# Side-chain swaps in an antibody Fv against a DUF2255 protein

The target is a bacterial DUF2255 family protein: MEVVELHTQDEKGETVTTRLWIVDDEGYQYLRVGADGSGWFSRLQANGSFEMTRDGVTARYETVLRRDKSDRINDLMQVKYTWGDSLIGTLVGSREKSIPIELHPLS

The starting Fv, numbered sequentially along each chain, is: VH: QVQLLESGAVLARPGTSVKISCKASGFTSTVQISHWVKQRPGQGLEWIGGNPLYENKSMYDPKFQGRVTITADTSTSTVFMELSSLRSEDTAVYYCARGSIYRPEYWGQGTLVTVSS VL: DIQMTQSPSSLSASVGDRVTITCKASQDIDDILSWYQQKPEKAPKSLIYYADRLQDGVPSRFSGSGSGTDYTLTISSLQPEDFATYYCLQSYSGPFTFGGGTKVEIK

Structure prediction before any mutation:
């Protein structure tokens, strides 16, 4: 089960690594943030850009919020990580709305 | 306008198999789950199983004892359910449906399968 | 498997009455519950998802409530076209299971 590492900086400049689900869609990579006030999302917003490690490769990204893809990305996440598993509905598949975060590589 | 159109009614003998088709039109998303639901005459609804349209990763109710297989042909926008080793209690209407992982949302018209000796 | 106990199995009411139908799950299903309406010889129609969210195109007289194990469908002012059988469905954990149904007869 694929999990990526998001590297953000706290207010003291120390790196905080967060493990997240990821999906690919239409040539982009997507993370998902729920309504729970995620600390990693706050740090991402404050930092402006961040590093992510996927399959041992670390690259730097900036983000675009894609509220228009919420249902689509949520379904992709749930199928990739929960379908055929007793965890359906026990994770980020709750009734809370989620916000897709589209990743754009910095060049 | 979304539509699911199922294949026609089937009369079958015990011990044989049936394969029902469900053709989709008007759907704008490929990120949906195909669900199948059974309803015996005069009785309630019973979920059979589901299959993501873009992955070969089905989930089935164990009550069907490995007798059901759901497959998809994305080139024709058609999903199939095959039920083998038919028994008299398999006489029912079979609905295909599509929706998110959490619910069947759009439904076909139903396919009557009659199993008689 | 999660059992869904739906009550009553049938009821008779007049146009304009407030009607309530309940489903009780054998375990907490975290609001991952849907309601369906089925008329004779027709496919089911989606009414409510995530326990309390109204499906687009469904009249506002329909509403859902509840949490944990106890869920309710309410029709605030029964109309002649609401003669049907109603089902709940849990999709929290596979296999997904329907309640036994409630037949609503309009006098």
């Amino acid at each position: 089960m694929e999990v990526v590492e998001l590297h953000t900086q706290d207010e003291k400049g120390e790196t905080v690594t967060t493990r997240l689900w990821i999906v690919d869609d239409e040539g982009y990579q997507y993370l998902r943030v729920g309504a729970d006030g995620s600390g990693w999302f706050s740090r991402l917003q404050a930092n402006g850009s961040f590093e992510m490690t996927r399959d041992g490769v670390t690259a730097r990204y900036e983000t675009v919020l894609r509220r228009d893809k919420s249902d689509r990305i949520n379904d992709l996440m749930q199928v990739k990580y929960t379908w055929g598993d007793s965890l359906i509905g026990t994770l980020v598949g709750s009734r809370e709305k989620s916000i897709p975060i589209e990743l754009h590589p910095l060049s | 306008q979304v539509q699911l159109l199922e294949s026609g009614a089937v009369l079958a003998r015990p011990g044989t198999s049936v394969k029902i088709s469900c053709k989709a039109s008007g759907f704008t998303s490929t990120v949906q789950i195909s669900h199948w639901v059974k309803q015996r005459p005069g009785q309630g609804l019973e979920w059979i199983g589901g299959n993501p349209l873009y992955e070969n990763k089905s989930m089935y109710d164990p009550k069907f004892q490995g007798r059901v297989t759901i497959t998809a042909d994305t080139s024709t926008s058609t999903v199939f359910m095959e039920l083998s080793s038919l028994r008299s209690e398999d006489t029912a209407v079979y609905y295909c449906a599509r929706g998110s992982i959490y619910r069947p949302e759009y439904w076909g018209q139903g396919t009557l399968v009659t199993v008689s000796s | 498997d999660i059992q869904m106990t739906q009550s009553p199995s049938s009821l008779s009411a007049s146009v304009g009455d407030r009607v309530t139908i309940t489903c009780k799950a054998s375990q907490d299903i975290d609001d991952i519950l849907s309601w369906y309406q089925q008329k004779p010889e027709k496919a089911p129609k989606s009414l409510i998802y995530y326990a309390d969210r109204l499906q687009d195109g469904v009249p506002s007289r329909f509403s859902g409530s509840g949490s944990g194990t106890d869920y309710t469908l309410t029709i605030s002012s029964l109309q002649p076209e609401d003669f049907a059988t109603y089902y709940c469905l849990q999709s929290y954990s596979g296999p997904f299971t329907f309640g036994g149904g409630t037949k609503v007869e309009i006098k």

Every structure and binding effect here is a computed prediction, not a measurement.

## Trial 1: heavy Thr30 to Asp

The starting Fv is the first template. Its heavy Thr30, in CDR-H1, only grazes target Arg72. With Asp here, the binder is predicted to grip the target better, and it becomes the template.

The new carboxylate forms a salt bridge with target Arg72, which probably explains the gain. Hydrogen bonds also appear elsewhere, to target Asn74, Asp85 and Gly89, while some packing against target Gly84 and Arg95 is lost.

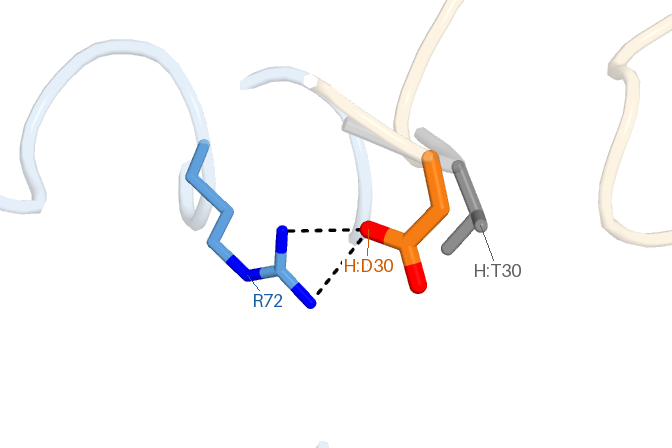
Heavy Thr30 to Asp beside target Arg72, with the old side chain gray, the new one orange and the target blue. Dashes in these pictures mark polar contacts in a single prediction; only those that persist from model to model count as bonds in the text.

## Trial 2: heavy Val31 to Ala

Heavy Val31, in CDR-H1, rests against the helical target residues Arg72 and Leu76. The predicted effect of trimming it to Ala is much weaker binding, so the template stays.

The variant has no reliable placement on the target. A lone methyl group is probably too small to cover the surface that valine buries.

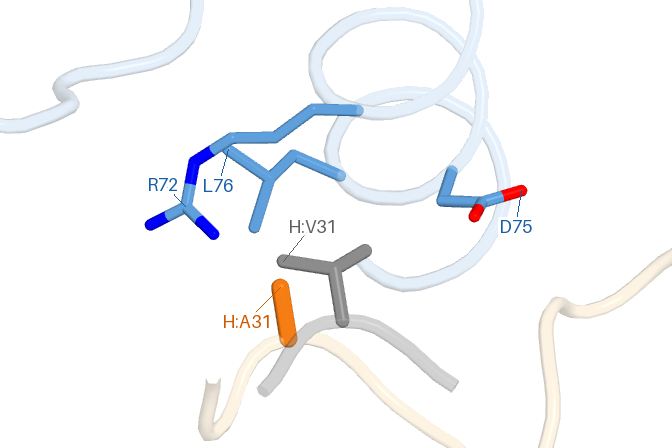
Heavy Val31 to Ala, with target Arg72, Asp75 and Leu76.

## Trial 3: heavy Ile101 to Leu, light Asp52 to Ser

Heavy Ile101, in CDR-H3, touches target Asp75, Gln78, Val79, Trp83 and Leu91. Light Asp52, in CDR-L2, makes a salt bridge with target Arg95. The prediction flags a possible affinity loss, and neither swap is kept.

The binder shifts: Leu only brushes target Asp75 and Gln78, and Ser has no stable partner. Hydrogen bonds to target Asn74, Asp85 and Gly89 disappear, though the light chain gains some packing. Altered branching, the missing charge or both could be responsible.

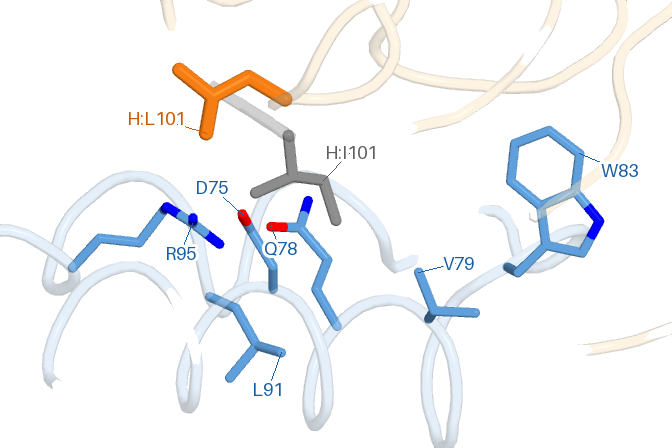
Heavy Ile101 to Leu, with target Asp75, Gln78, Val79 and Trp83.

## Trial 4: heavy Pro52 to Met

Heavy Pro52, in CDR-H2, sits against target Val79 and Trp83. With Met, the modelled grip is far worse, and Pro stays.

No dependable complex emerges. Methionine is hydrophobic too, but its long, flexible chain may fit poorly where a compact ring both fills the space and shapes the loop.

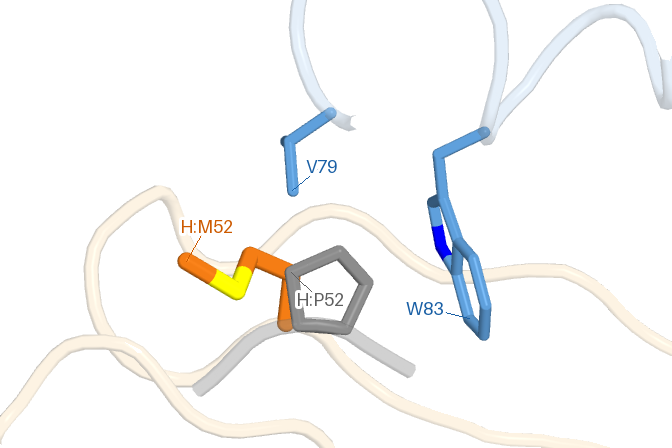
Heavy Pro52 to Met, with target Val79 and Trp83.

## Trial 5: heavy Asp30 to Thr, heavy Val31 to Ile

Heavy Asp30 pairs with target Arg72, while heavy Val31 touches that arginine and target Leu76. The expected effect of the two swaps is much weaker binding, and both are dropped.

The binding mode becomes uncertain. Giving up the salt bridge probably costs something, but the starting Fv docks with Thr at that position, which suggests that the larger Ile also fits badly.

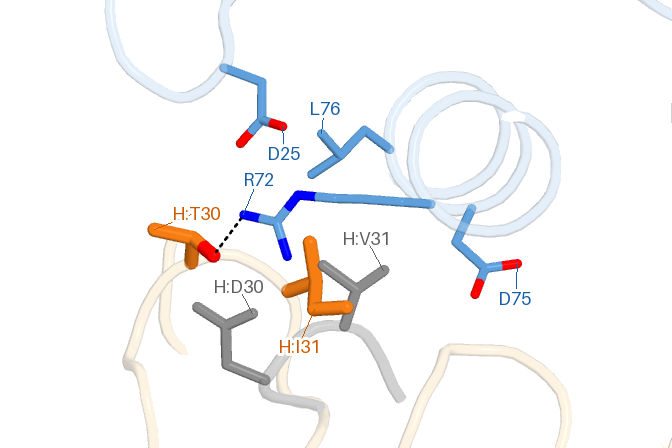
Heavy Asp30 to Thr and Val31 to Ile, with target Arg72, Asp75 and Leu76.

## Trial 6: heavy Ser58 to Thr, heavy Ser100 to Gly

Heavy Ser58, in CDR-H2, shares a backbone hydrogen bond with target Asp85, and heavy Ser100, in CDR-H3, skims target Asp75. The prediction flags a possible large affinity gain, and this variant becomes the template.

Thr holds no steady contact, and Gly still only skims target Asp75. The binder shifts, however: the backbone of heavy Ile101 bonds to target Asp75, heavy Glu55 meets target Val79, and light Tyr50 meets target Arg95, while a few other contacts go. The benefit is probably indirect, through loop shape, and cannot be assigned to either swap alone.

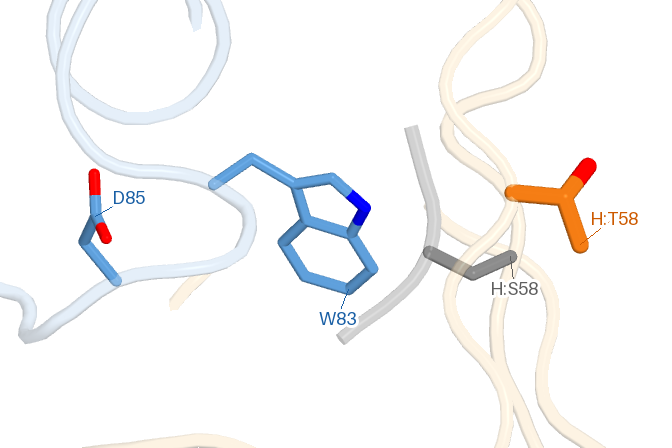
Heavy Ser58 to Thr, with target Trp83 and Asp85.

## Trial 7: heavy Tyr54 to Ser, heavy Lys57 to Tyr

In CDR-H2, heavy Tyr54 covers target Leu76 and Val79 and bonds to the backbone of target Asp75. Heavy Lys57 bonds to the target backbone at Val79 and Lys80 and lies along Trp83. With both swapped, the predicted grip is far worse, so the template stays.

The variant cannot be placed with confidence. Ser probably leaves the hydrophobic patch uncovered, and Tyr may be a poor substitute for lysine's amine near backbone carbonyls.

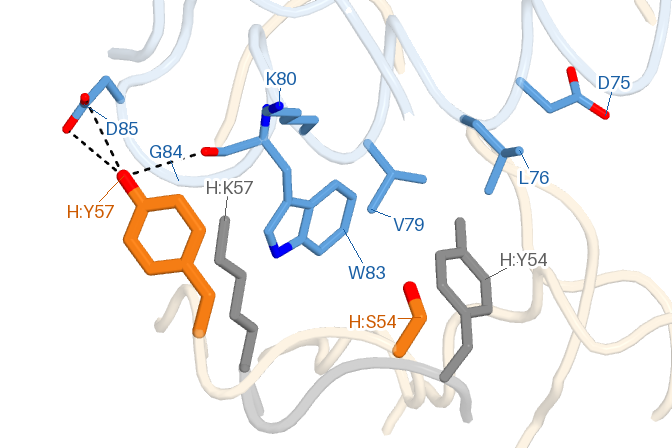
Heavy Tyr54 to Ser and Lys57 to Tyr, with target Leu76, Val79, Lys80 and Trp83.

## Trial 8: heavy Asp30 to Asn, heavy Tyr54 to Arg

Heavy Asp30 supplies the salt bridge to target Arg72, and heavy Tyr54 contacts target Asp75, Leu76 and Val79. Binding is expected to get much weaker with these swaps, and neither is kept.

No trustworthy arrangement is found. Removing an acid and adding a base may disfavor approach to target Arg72, and losing the aromatic ring may also matter.

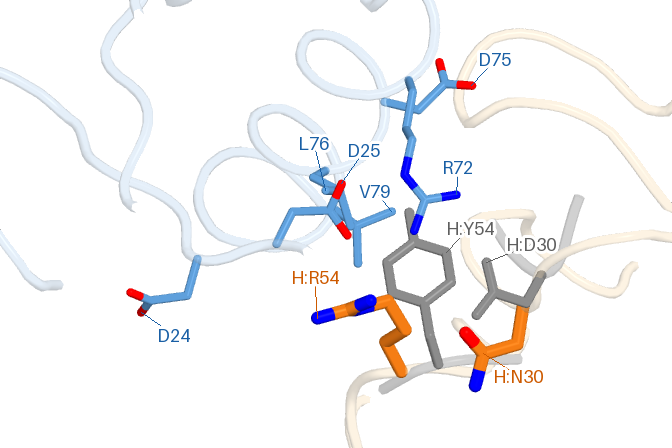
Heavy Asp30 to Asn and Tyr54 to Arg, with target Arg72, Asp75, Leu76 and Val79.

## Trial 9: heavy Pro52 to Leu, heavy Ile101 to Pro

Heavy Pro52 touches target Val79 and Trp83, while heavy Ile101 nestles among target Asp75, Gln78, Trp83 and Leu87. The pair is flagged for a large predicted affinity loss and is discarded.

The docking is unresolved. Both swaps reshape the surface around target Trp83, so either could disrupt it.

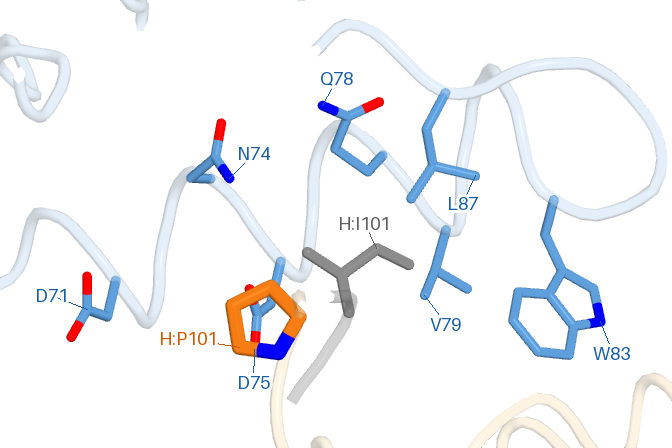
Heavy Ile101 to Pro, with the variant laid onto the template's pose near target Asp75, Gln78, Trp83 and Leu87.

## Trial 10: light Tyr92 to Leu

Light Tyr92, in CDR-L3, lies over target Ser86 and Leu87 and shares a backbone hydrogen bond with the latter. With Leu, the computed grip is far worse, and Tyr stays.

The new residue only grazes target Ser86, and heavy Ile101 loses its bond to target Asp75. The flat ring probably seats this target loop in a way that a branched chain cannot.

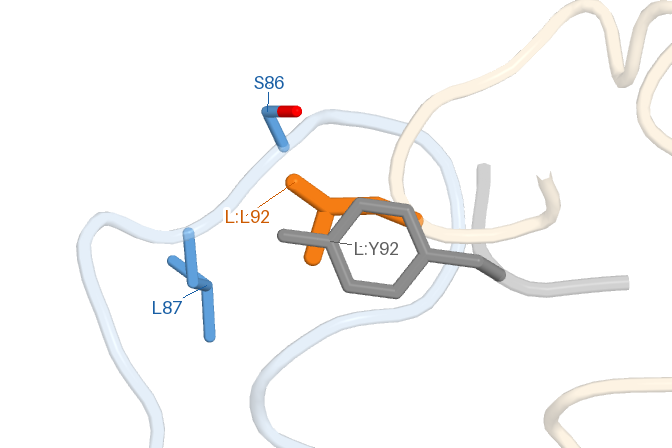
Light Tyr92 to Leu, with target Ser86 and Leu87.

## Trial 11: heavy Ile101 to Pro

Heavy Ile101 contacts target Gln78, Trp83 and Leu87 and bonds through its backbone to target Asp75. The predicted effect of Pro alone is much weaker binding, so the template stays.

Again no reliable complex forms, so this swap is damaging even without its partner from trial 9. Proline has no backbone NH to donate and restricts the loop, which probably spoils both bonding and packing.

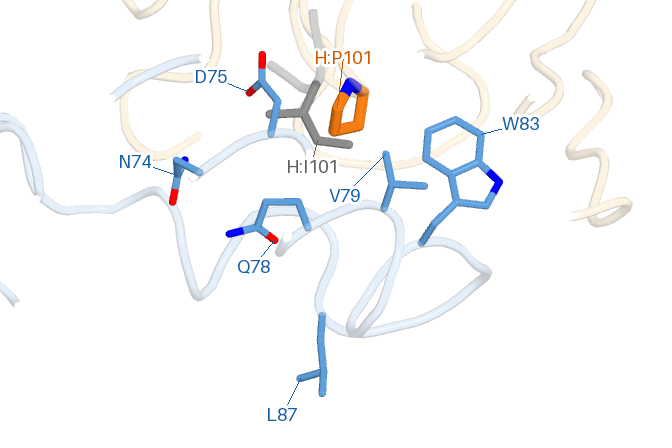
Heavy Ile101 to Pro, with target Asp75, Gln78, Trp83 and Leu87.

## Trial 12: heavy Tyr102 to Asn

Heavy Tyr102, in CDR-H3, makes a hydrogen bond to target Asn74. The prediction flags a possible large affinity loss, and the swap is dropped.

The new Asn only brushes target Gln78. Heavy Ile101 lets go of target Asp75, and light Tyr50 loses its bond to target Arg95. Asn can form hydrogen bonds but probably lacks the reach needed here.

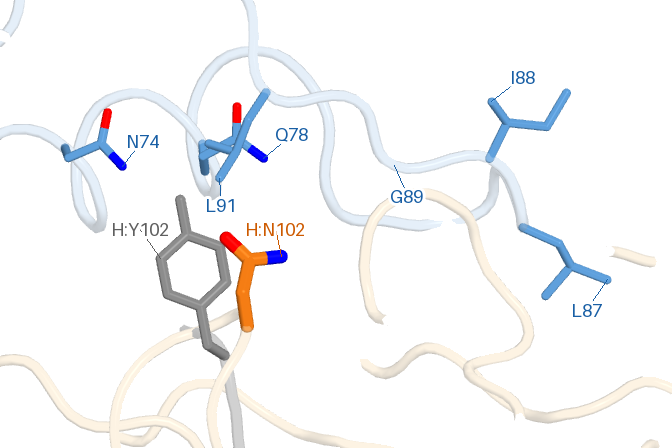
Heavy Tyr102 to Asn, with target Asn74, Gln78 and Leu87.

## Trial 13: light Ile32 to Ser

Light Ile32, in CDR-L1, presses against target Leu87 and Gly89. With Ser, the binder is predicted to grip far worse, so Ile stays.

Ser makes only glancing contact with target Leu91. The lost hydrophobic packing apparently outweighs both a new contact between light Tyr50 and target Ser94 and the separation of light Arg53 from the like-charged target Arg95.

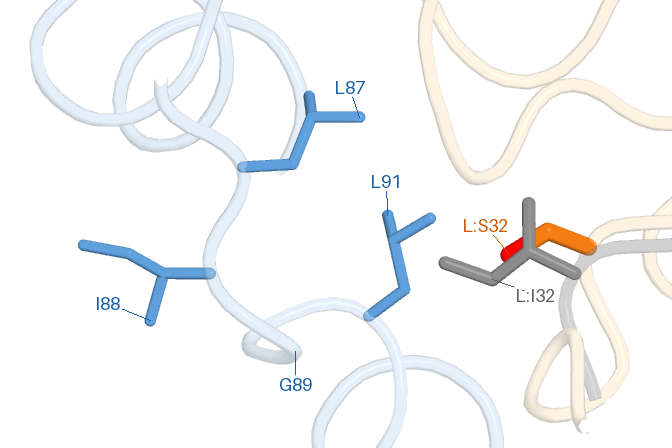
Light Ile32 to Ser, with target Leu87, Ile88, Gly89 and Leu91.

## Trial 14: light Ser93 to Pro, light Phe96 to Ile

In CDR-L3, light Ser93 touches target Ser86, and light Phe96 touches target Trp83. The expected effect of swapping both is much weaker binding, and the template is unchanged.

The variant finds no convincing position. Pro may distort the loop, and Ile gives up an aromatic contact, but the two effects cannot be separated.

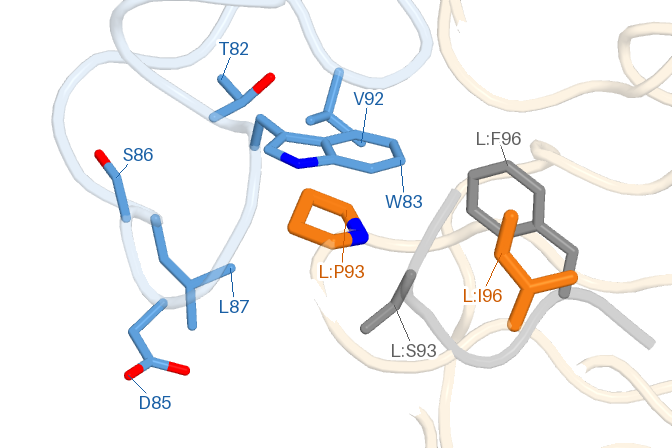
Light Ser93 to Pro and Phe96 to Ile, with target Trp83, Ser86 and Leu87.

## Trial 15: heavy Tyr54 to Met, light Tyr50 to Thr

Heavy Tyr54 contacts target Asp75, Leu76 and Val79. Light Tyr50, in CDR-L2, lies against target Gly89 and Arg95 and forms hydrogen bonds with both. The pair is flagged for a large predicted affinity loss and is not kept.

Met retains only target Leu76, and Thr has no lasting contact. Heavy Lys57 and Ile101 also lose hydrogen bonds. Either missing ring could account for the decline.

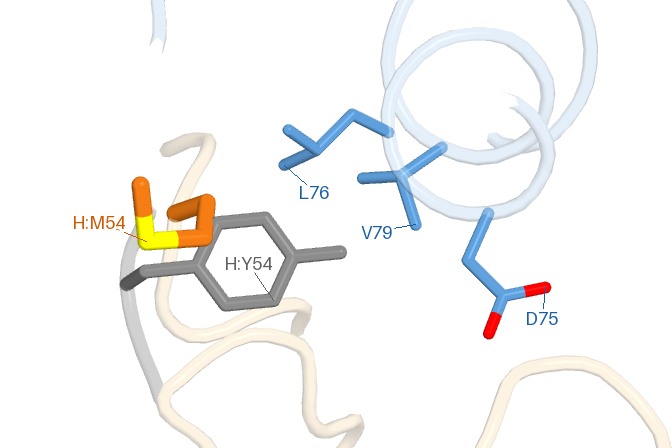
Heavy Tyr54 to Met, with target Asp75, Leu76 and Val79.

## Trial 16: light Tyr50 to Gln

Here light Tyr50, the partner of target Gly89 and Arg95, changes alone. With Gln, the modelled grip is far worse, and Tyr stays.

Like Thr before it, Gln finds no stable partner, and the bond from heavy Ile101 to target Asp75 goes. Polarity alone seems unable to replace a broad ring against glycine and arginine.

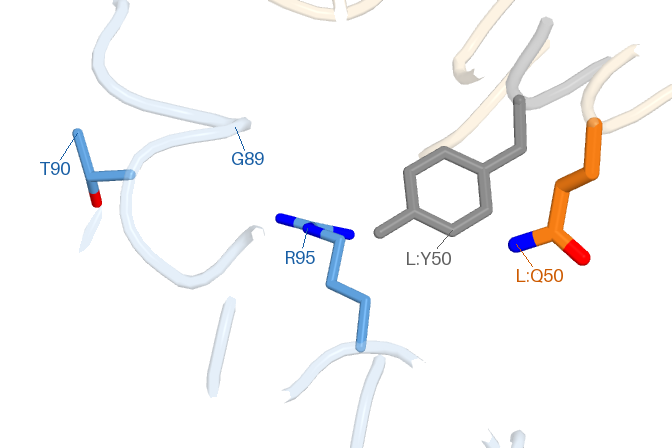
Light Tyr50 to Gln, with target Gly89, Thr90 and Arg95.

## Trial 17: light Ser91 to Asp

Light Ser91, in CDR-L3, makes only marginal contact with target Leu87. Binding is predicted to get much weaker with Asp, so the swap is discarded.

There is no dependable structure, and so slight a contact does not explain the loss. One possibility is the cost of burying a charge near hydrophobic residues.

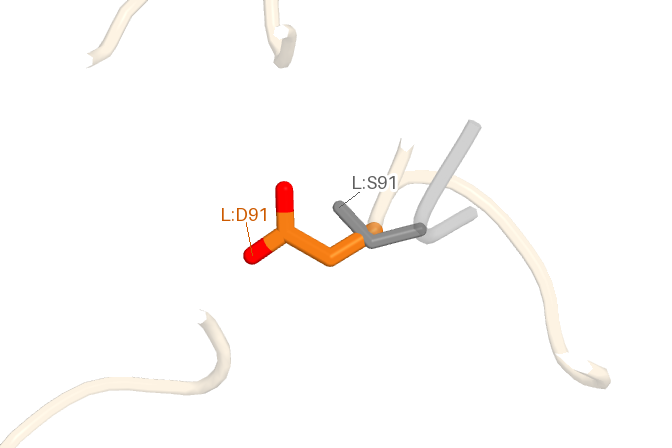
Light Ser91 to Asp, with no target residue close enough to draw.

## Trial 18: heavy Met59 to Val

Heavy Met59, in CDR-H2, leans on target Trp83. The prediction flags a possible large affinity loss with Val, and Met stays.

The binder shifts, Val touches target Trp83, Gly84 and Leu87, and light Tyr92 reaches target Thr90. These added contacts do not explain the result, though the shifted binder may fit less well overall.

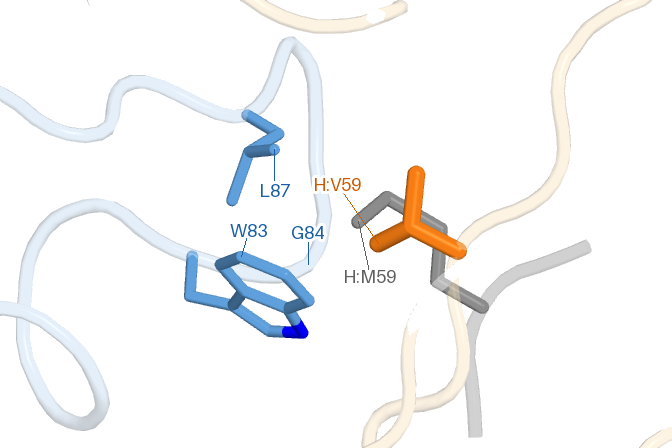
Heavy Met59 to Val, with target Trp83, Gly84 and Leu87.

## Heavy Thr30 to Asp, Ser58 to Thr and Ser100 to Gly together

The best design is the template from trial 6, which has a confidently modelled interface and is predicted to bind far better than the start: VH: QVQLLESGAVLARPGTSVKISCKASGFTSDVQISHWVKQRPGQGLEWIGGNPLYENKTMYDPKFQGRVTITADTSTSTVFMELSSLRSEDTAVYYCARGGIYRPEYWGQGTLVTVSS VL: DIQMTQSPSSLSASVGDRVTITCKASQDIDDILSWYQQKPEKAPKSLIYYADRLQDGVPSRFSGSGSGTDYTLTISSLQPEDFATYYCLQSYSGPFTFGGGTKVEIK

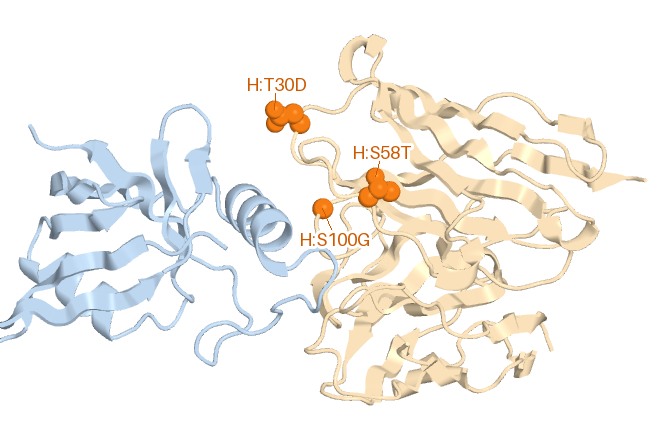
The whole final complex, with the target pale blue, the binder pale orange and the side chains that differ from the start as orange spheres.

Along the target's helix, the predictions favor an acid at heavy 30 facing target Arg72, valine's size at heavy 31, and tyrosines at heavy 54 and 102. Around target Trp83, they favor the closely fitted hydrophobic set of heavy Pro52, Met59 and Ile101 with light Phe96, edged by heavy Lys57. On the target loop from Ser86 to Arg95, they favor aromatic rings at light 50 and 92, a hydrophobe at light 32 and acids near target Arg95.

Heavy Thr58 and Gly100 are best carried as a pair, and the evidence for heavy 54 and 57 and light 52 and 96 also comes only from paired swaps. The predictions argue against shrinking the contact tyrosines, putting Pro at heavy 101 or an acid at light 91, and treating hydrophobic side chains as interchangeable.